A nanobody against the S4 RNA-binding domain of Lactobacillus acidophilus tyrosine–tRNA ligase

This site asks a binder to cover greasy side chains on a small sheet, satisfy the backbone groups of an exposed strand, and accommodate nearby lysines and arginines. Any polar group buried along the way needs a partner to replace the water it loses.

The target, the ligase's S4 domain: KNIVDFLVDTKIEPSKRQAREDVKNGAIYVNGDREQSVDFEVDPSSAFDGKYVIIRKGKRKYTLVTI

The starting nanobody: QVQLQESGGGLVAAGGSLRLSCAASGNIFNIGLMGWYRQAPGKERELVASITDDGFTLYADSVKGRFTISRDNAKNTVYLAMASLKPEDTAVYYCAAGLKRPGRSSFDLWEDIDYWGQGTQVTVSS

Predicted structure:
């Protein structure tokens, strides 16, 4: 799933516009790695044990997503 | 209702170790996640570590490699083993629990916490 759709579907971001801005600005970390490509795909290879993805927004806002 | 009781805080020299415990009681069957948070004077409360009911662990970057969260299901107790302690680790440490949320695929580690302990002071002297 595309990272912009992923962030909106999980309600980490309120809209696709905000999600694209936050990704481009470097505020989004997937499993600890900053991700600035709006074309990035979140898939099972991104998940710990095929199940968990950790999203950090900014410095301290963590969301645990089950896929 | 769930009650959380922390213990194990205290004063320790820099480079030292402590182990915090959090015993959960009450209606504990629906707990999906437990964690440790901390608040230093004048700062916002921050996540330290969390553990899910199936054992998945998450650590804040500032403690990764130094702290270990673990769970004893028989005692309904979660532990935080803290090693290589630094003066900046000085804070009140809070145990926290979040209830399972059927039908949701995400857990917000700030907004989805349902229960908090009273906190235990950890002071790291230089």
């Amino acid at each position: 799933k595309n990272i912009v759709d992923f962030l909106v579907d999980t309600k980490i971001e309120p809209s696709k516009r905000q999600a694209r801005e936050d990704v481009k600005n470097g505020a989004i970390y997937v499993n600890g790695d900053r991700e600035q490509s709006v074309d990035f795909e979140v898939d099972p290879s991104s998940a710990f044990d095929g199940k968990y993805v950790i999203i950090r927004k900014g410095k301290r806002k963590y969301t645990l997503v089950t896929i | 209702q769930v009650q959380l009781q922390e213990s194990g805080g205290g004063l320790v020299a820099a480079g030292g170790s402590l182990r915090l415990s959090c015993a959960a009681s009450g209606n504990i069957f629906n707990i999906g996640l437990m964690g440790w948070y901390r608040q230093a004077p004048g700062k916002e409360r921050e996540l330290v570590a969390s553990i899910t009911d199936d054992g998945f662990t998450l650590y804040a970057d500032s403690v990764k490699g130094r702290f270990t969260i673990s769970r004893d299901n028989a005692k309904n107790t979660v532990y935080l083993a803290m090693a290589s302690l630094k003066p900046e680790d000085t804070a009140v440490y809070y145990c926290a629990a979040g209830l399972k949320r059927p039908g949701r695929s995400s857990f917000d580690l700030w907004e989805d916490i349902d229960y908090w302990g009273q906190g235990t002071q950890v002071t790291v002297s230089s």

All structures and binding effects here come from computation rather than experiment. Numbering is sequential along each chain, and each mutant is built on, and compared with, the running best.

The first mutant is F56→L/F107→Y. In CDR2, F56 nestles against target F48, Y52, I54 and L64, while F107 in CDR3 pairs its backbone with target L64. The predicted verdict is a severely impaired binder. No reliable pose emerges. Leucine may underfill the ring's space, though the new hydroxyl could also matter.

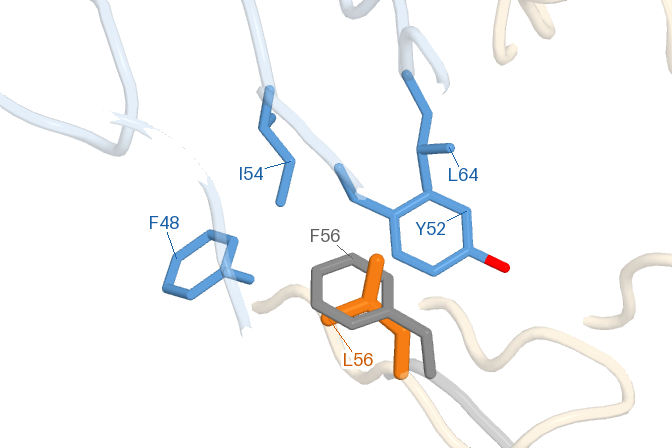
F56→L beside target F48, Y52, I54 and L64, with the old side chain gray, the new one orange and the target blue. These views use one predicted model apiece and draw its polar contacts as dashes; the text counts only contacts that most of the models share.

F107→I/L109→N alters the CDR3 residues whose backbones bond to target L64 and Y62; L109 also leans on Y62. Once it is introduced, the binder is predicted to become far weaker. The model cannot place it confidently. Asparagine plausibly sacrifices a greasy contact, and isoleucine loses the ring.

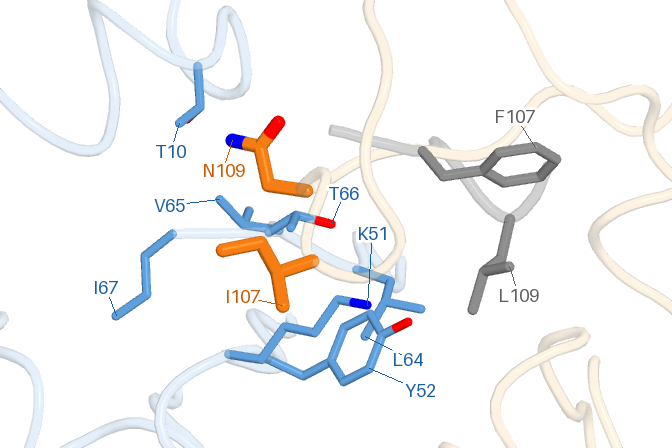
F107→I/L109→N laid onto the earlier pose, near target T10, L64, V65 and T66.

T52→V/F107→D replaces a CDR2 threonine touching target Y52, along with the phenylalanine paired with L64. Its computed affinity seems far lower than the running best's. The pose is uncertain. Valine is about threonine's size, so I suspect the more drastic swap of ring for charge.

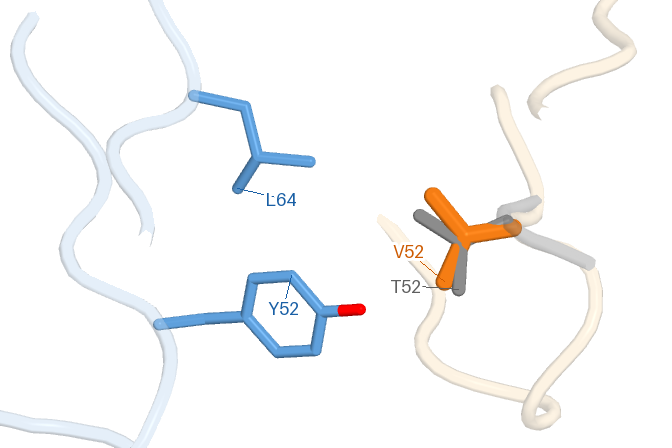
T52→V laid onto the earlier pose, beside target Y52 and L64.

F107→Y/D108→W changes that same phenylalanine and its neighbor, which only grazes target K61, Y62 and T63. With these replacements, the modelled interaction weakens sharply. The binder shifts, putting Y107 against target T10 and V65, W108 against L64 and L109 against T63. Hydrogen bonds to target T10, Y62, L64 and T66 disappear, and the new packing apparently cannot repay them.

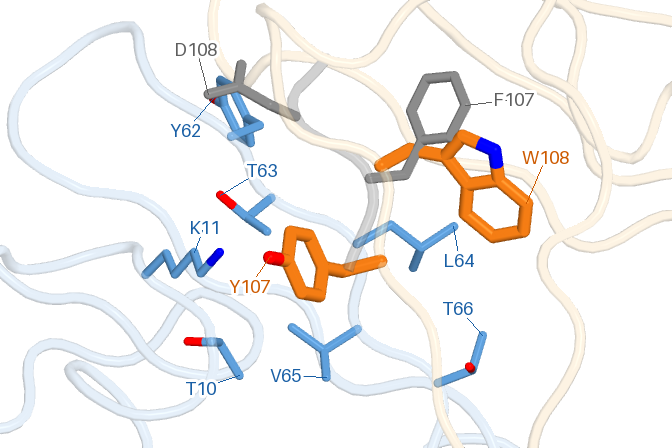
F107→Y/D108→W near target T10, T63, L64 and V65.

S105→Y/W110→F involves two CDR3 residues: S105 pairs its backbone with target T66, and W110 hydrogen-bonds to the backbone of target R60. It is expected to leave binding about as is. Y105 keeps the pairing, which needs no particular side chain. F110, lacking the indole NH, has no lasting contact, suggesting that bond is dispensable.

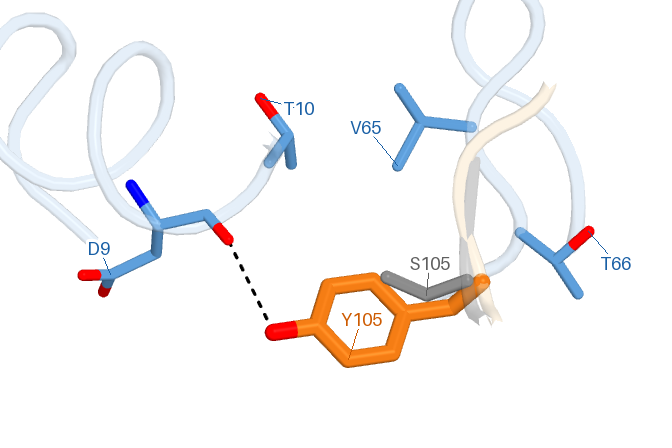
S105→Y near target D9, T10, V65 and T66.

F56→D/L109→W replaces the ring in the target's F48/Y52/I54/L64 cluster and the leucine on target Y62. The computed verdict is a greatly impaired binder. No convincing complex forms. Burying a carboxylate among hydrophobic residues should be costly, and tryptophan may be too bulky.

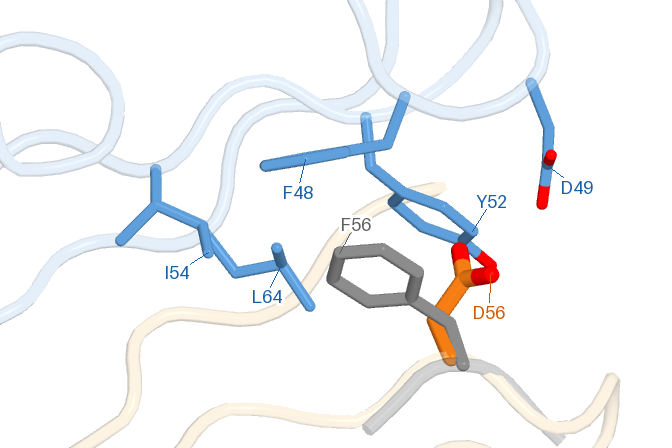
F56→D laid onto the earlier pose, near target F48, Y52, I54 and L64.

S106→D/L109→I changes that leucine and a CDR3 serine that hydrogen-bonds to the backbone of target T10. The binder is predicted to become much weaker. Its placement is unresolved. Aspartate cannot donate a hydrogen bond as serine can, and isoleucine's branching may fit poorly.

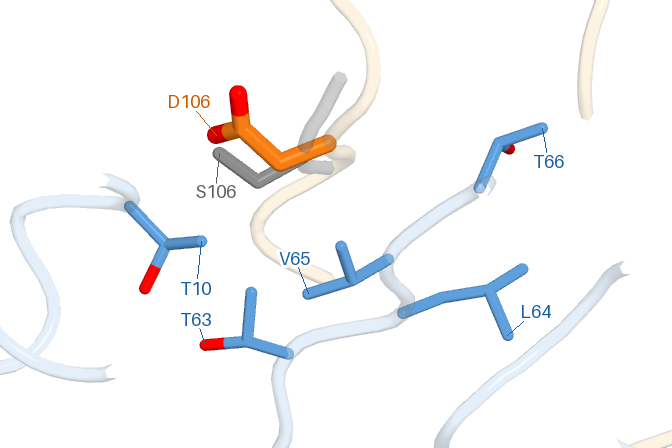
S106→D near target T10, T63 and V65.

I28→T/D108→S takes a CDR1 residue with no stable target contact and the aspartate skimming target K61 to T63. Predicted affinity appears about the same, so the running best stands. T28 makes no steady contact, S108 brushes target Y62 and T63, and binder W110 loses its bond to R60. Neither old side chain seems essential.

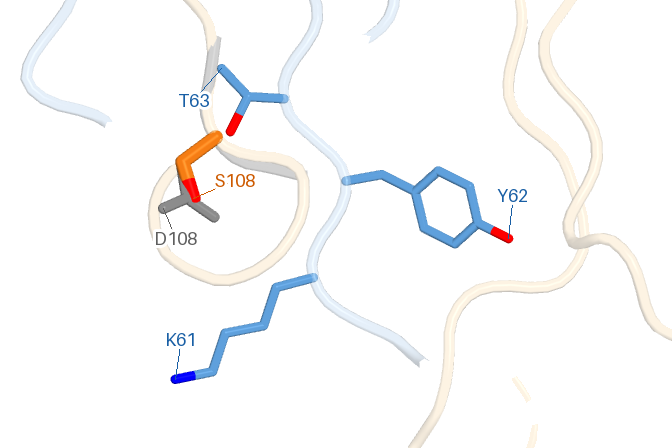
D108→S beside target K61, Y62 and T63.

F56→M/F107→S removes the ring in the hydrophobic cluster and the one at the pairing with target L64. The modelled interaction weakens drastically. There is no trustworthy pose. Flexible methionine may imitate a flat ring poorly, and serine offers little surface.

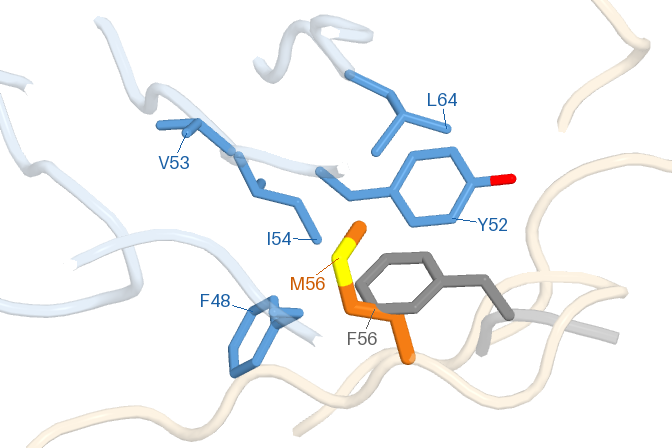
F56→M among target F48, Y52, I54 and L64.

T52→I/F107→E revisits the residues touching target Y52 and L64. It is expected to weaken binding greatly. The model settles on no clear arrangement. Glutamate may dislike lying near target D5 and D9, though crowding by isoleucine is also possible.

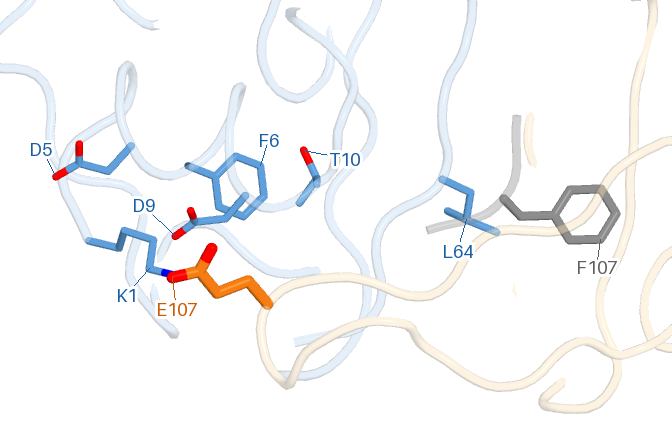
F107→E laid onto the earlier pose, near target D5, F6, D9 and T10.

D54→T/F107→Y combines a replacement at the L64 pairing with one in CDR2, where D54 forms a salt bridge with target K51 and both hydrogen-bonds to and rests against Y52. The predicted verdict is an impaired binder. T54 retains only the hydrogen bond, while Y107 keeps its pairing. Binder S106 gains contact with target V65, but binder T52 and L58 lose target Y52 and Y62, respectively. The missing salt bridge is a plausible cost, although the tyrosine may contribute.

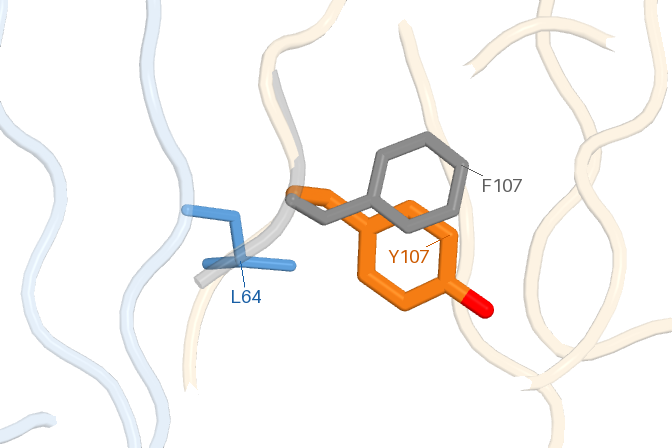
F107→Y beside target L64.

F56→L/L58→E changes the clustered ring and a CDR2 leucine lying on target I54 and Y62. The binder is predicted to become far weaker. No dependable pose remains. Less hydrophobic bulk and an added charge probably both suit this greasy surface badly.

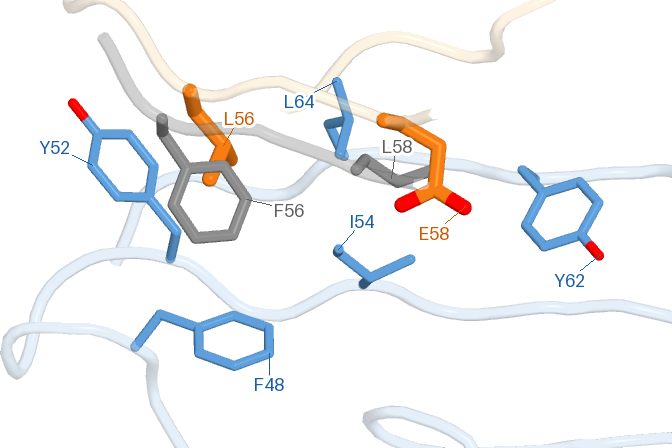
F56→L/L58→E near target F48, Y52, I54, Y62 and L64.

F56→D/D108→I replaces that ring and the aspartate at the fringe of target K61 to T63. Computed affinity looks much lower than the running best's. The binder's position is again uncertain. Since position 108 tolerated serine, a charge in the cluster is the likelier cause.

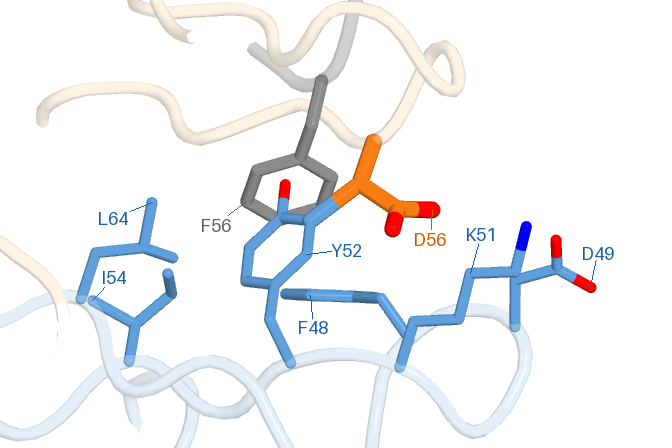
F56→D near target F48, Y52, I54 and L64.

F107→S/W110→D alters the residues bonded to the backbones of target L64 and R60. The modelled interaction weakens severely. No credible pose is found. The R60 bond has been lost harmlessly before, which points toward position 107, or toward the loss of aromatic bulk at 110.

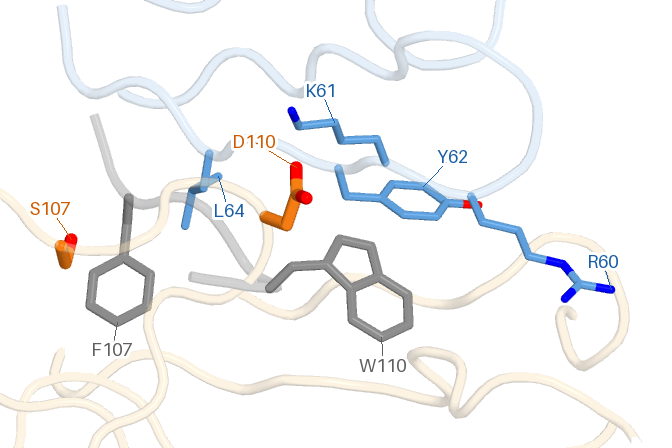
F107→S/W110→D laid onto the earlier pose, near target R60, K61, Y62 and L64.

I28→T/R101→K changes residues in CDR1 and CDR3 that make no persistent target contact. It is expected to improve binding, and both replacements are carried into the new running best. Neither new residue contacts the target steadily, so the contacts leave this gain unexplained.

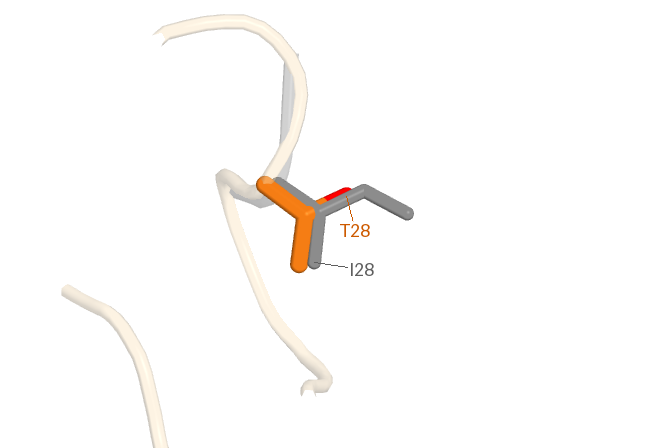
I28→T, with no target residue close enough to draw.

S106→T/L109→F replaces the serine bonded to target T10 and the leucine that pairs with Y62 and now touches Y62, T63 and L64. The predicted verdict is an improved binder, and both join the running best. T106 trades the hydrogen bond for packing against target T10, T63 and V65. F109 keeps the leucine's contacts and also reaches target I54, while binder T52 loses target Y52. Fuller nonpolar coverage with the strand pairing intact probably explains the gain, though neither replacement is tested alone.

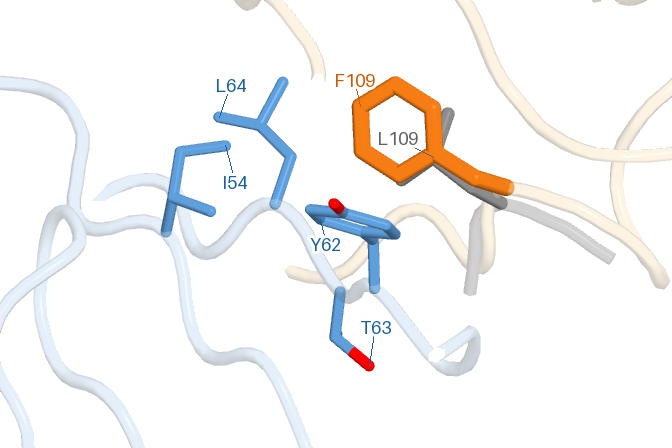
L109→F against target I54, Y62, T63 and L64.

L58→W/F107→I changes the leucine on target I54 and Y62 and the phenylalanine paired with L64. The binder is predicted to become much weaker. Both new residues keep those contacts, and binder D108 gains a salt bridge to target K61. However, the bridge from binder D61 to target R56 breaks, and F109 loses target T63. Tryptophan may crowd its neighbors, or isoleucine may support the loop less well.

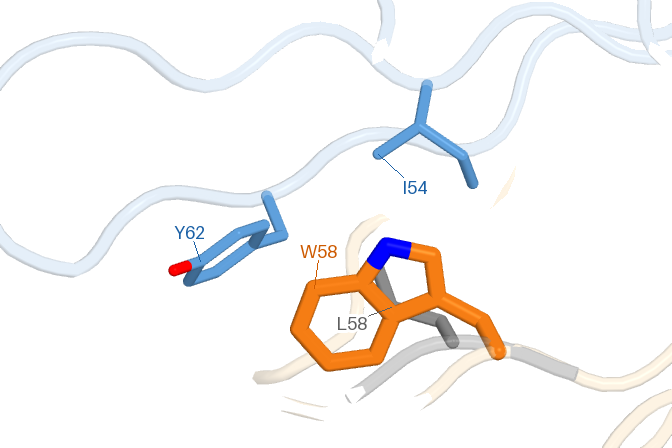
L58→W beside target I54 and Y62.

The best design overall carries I28→T/R101→K/S106→T/L109→F, and is predicted to bind far better than the start, with a confidently modelled interface.

Its sequence: QVQLQESGGGLVAAGGSLRLSCAASGNTFNIGLMGWYRQAPGKERELVASITDDGFTLYADSVKGRFTISRDNAKNTVYLAMASLKPEDTAVYYCAAGLKKPGRSTFDFWEDIDYWGQGTQVTVSS

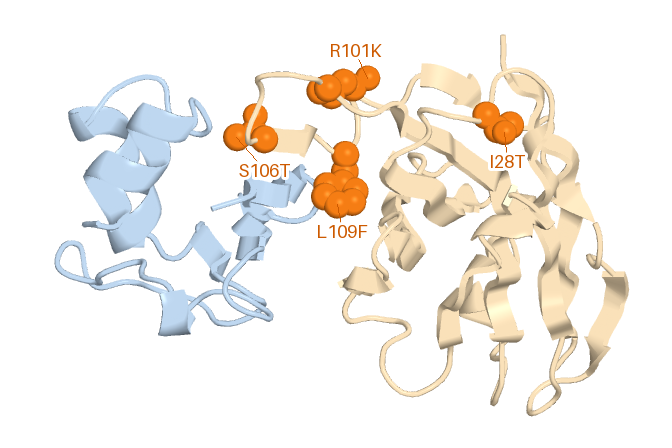
The final complex, target pale blue and binder pale orange, with the changed side chains as orange spheres.

The predictions favor a CDR3 that extends the target's sheet, with binder 105, 107 and 109 pairing their backbones with target T66, L64 and Y62. Threonine at 106 together with phenylalanine at 109 suits the surrounding surface. The target's hydrophobic face favors binder F56 and L58, with framework L47 on target Y62. Around the rim, binder D54, D61 and E44 meet target K51, R56 and R60, respectively.

Binder positions 105, 108 and 110 tolerate tyrosine, serine and phenylalanine, respectively, without predicted gain. Keep phenylalanine at 56 and 107: every mutant changing either fares worse, although each also carries a second replacement. Avoid charges on the greasy face, and bulk that pulls the paired strands out of register.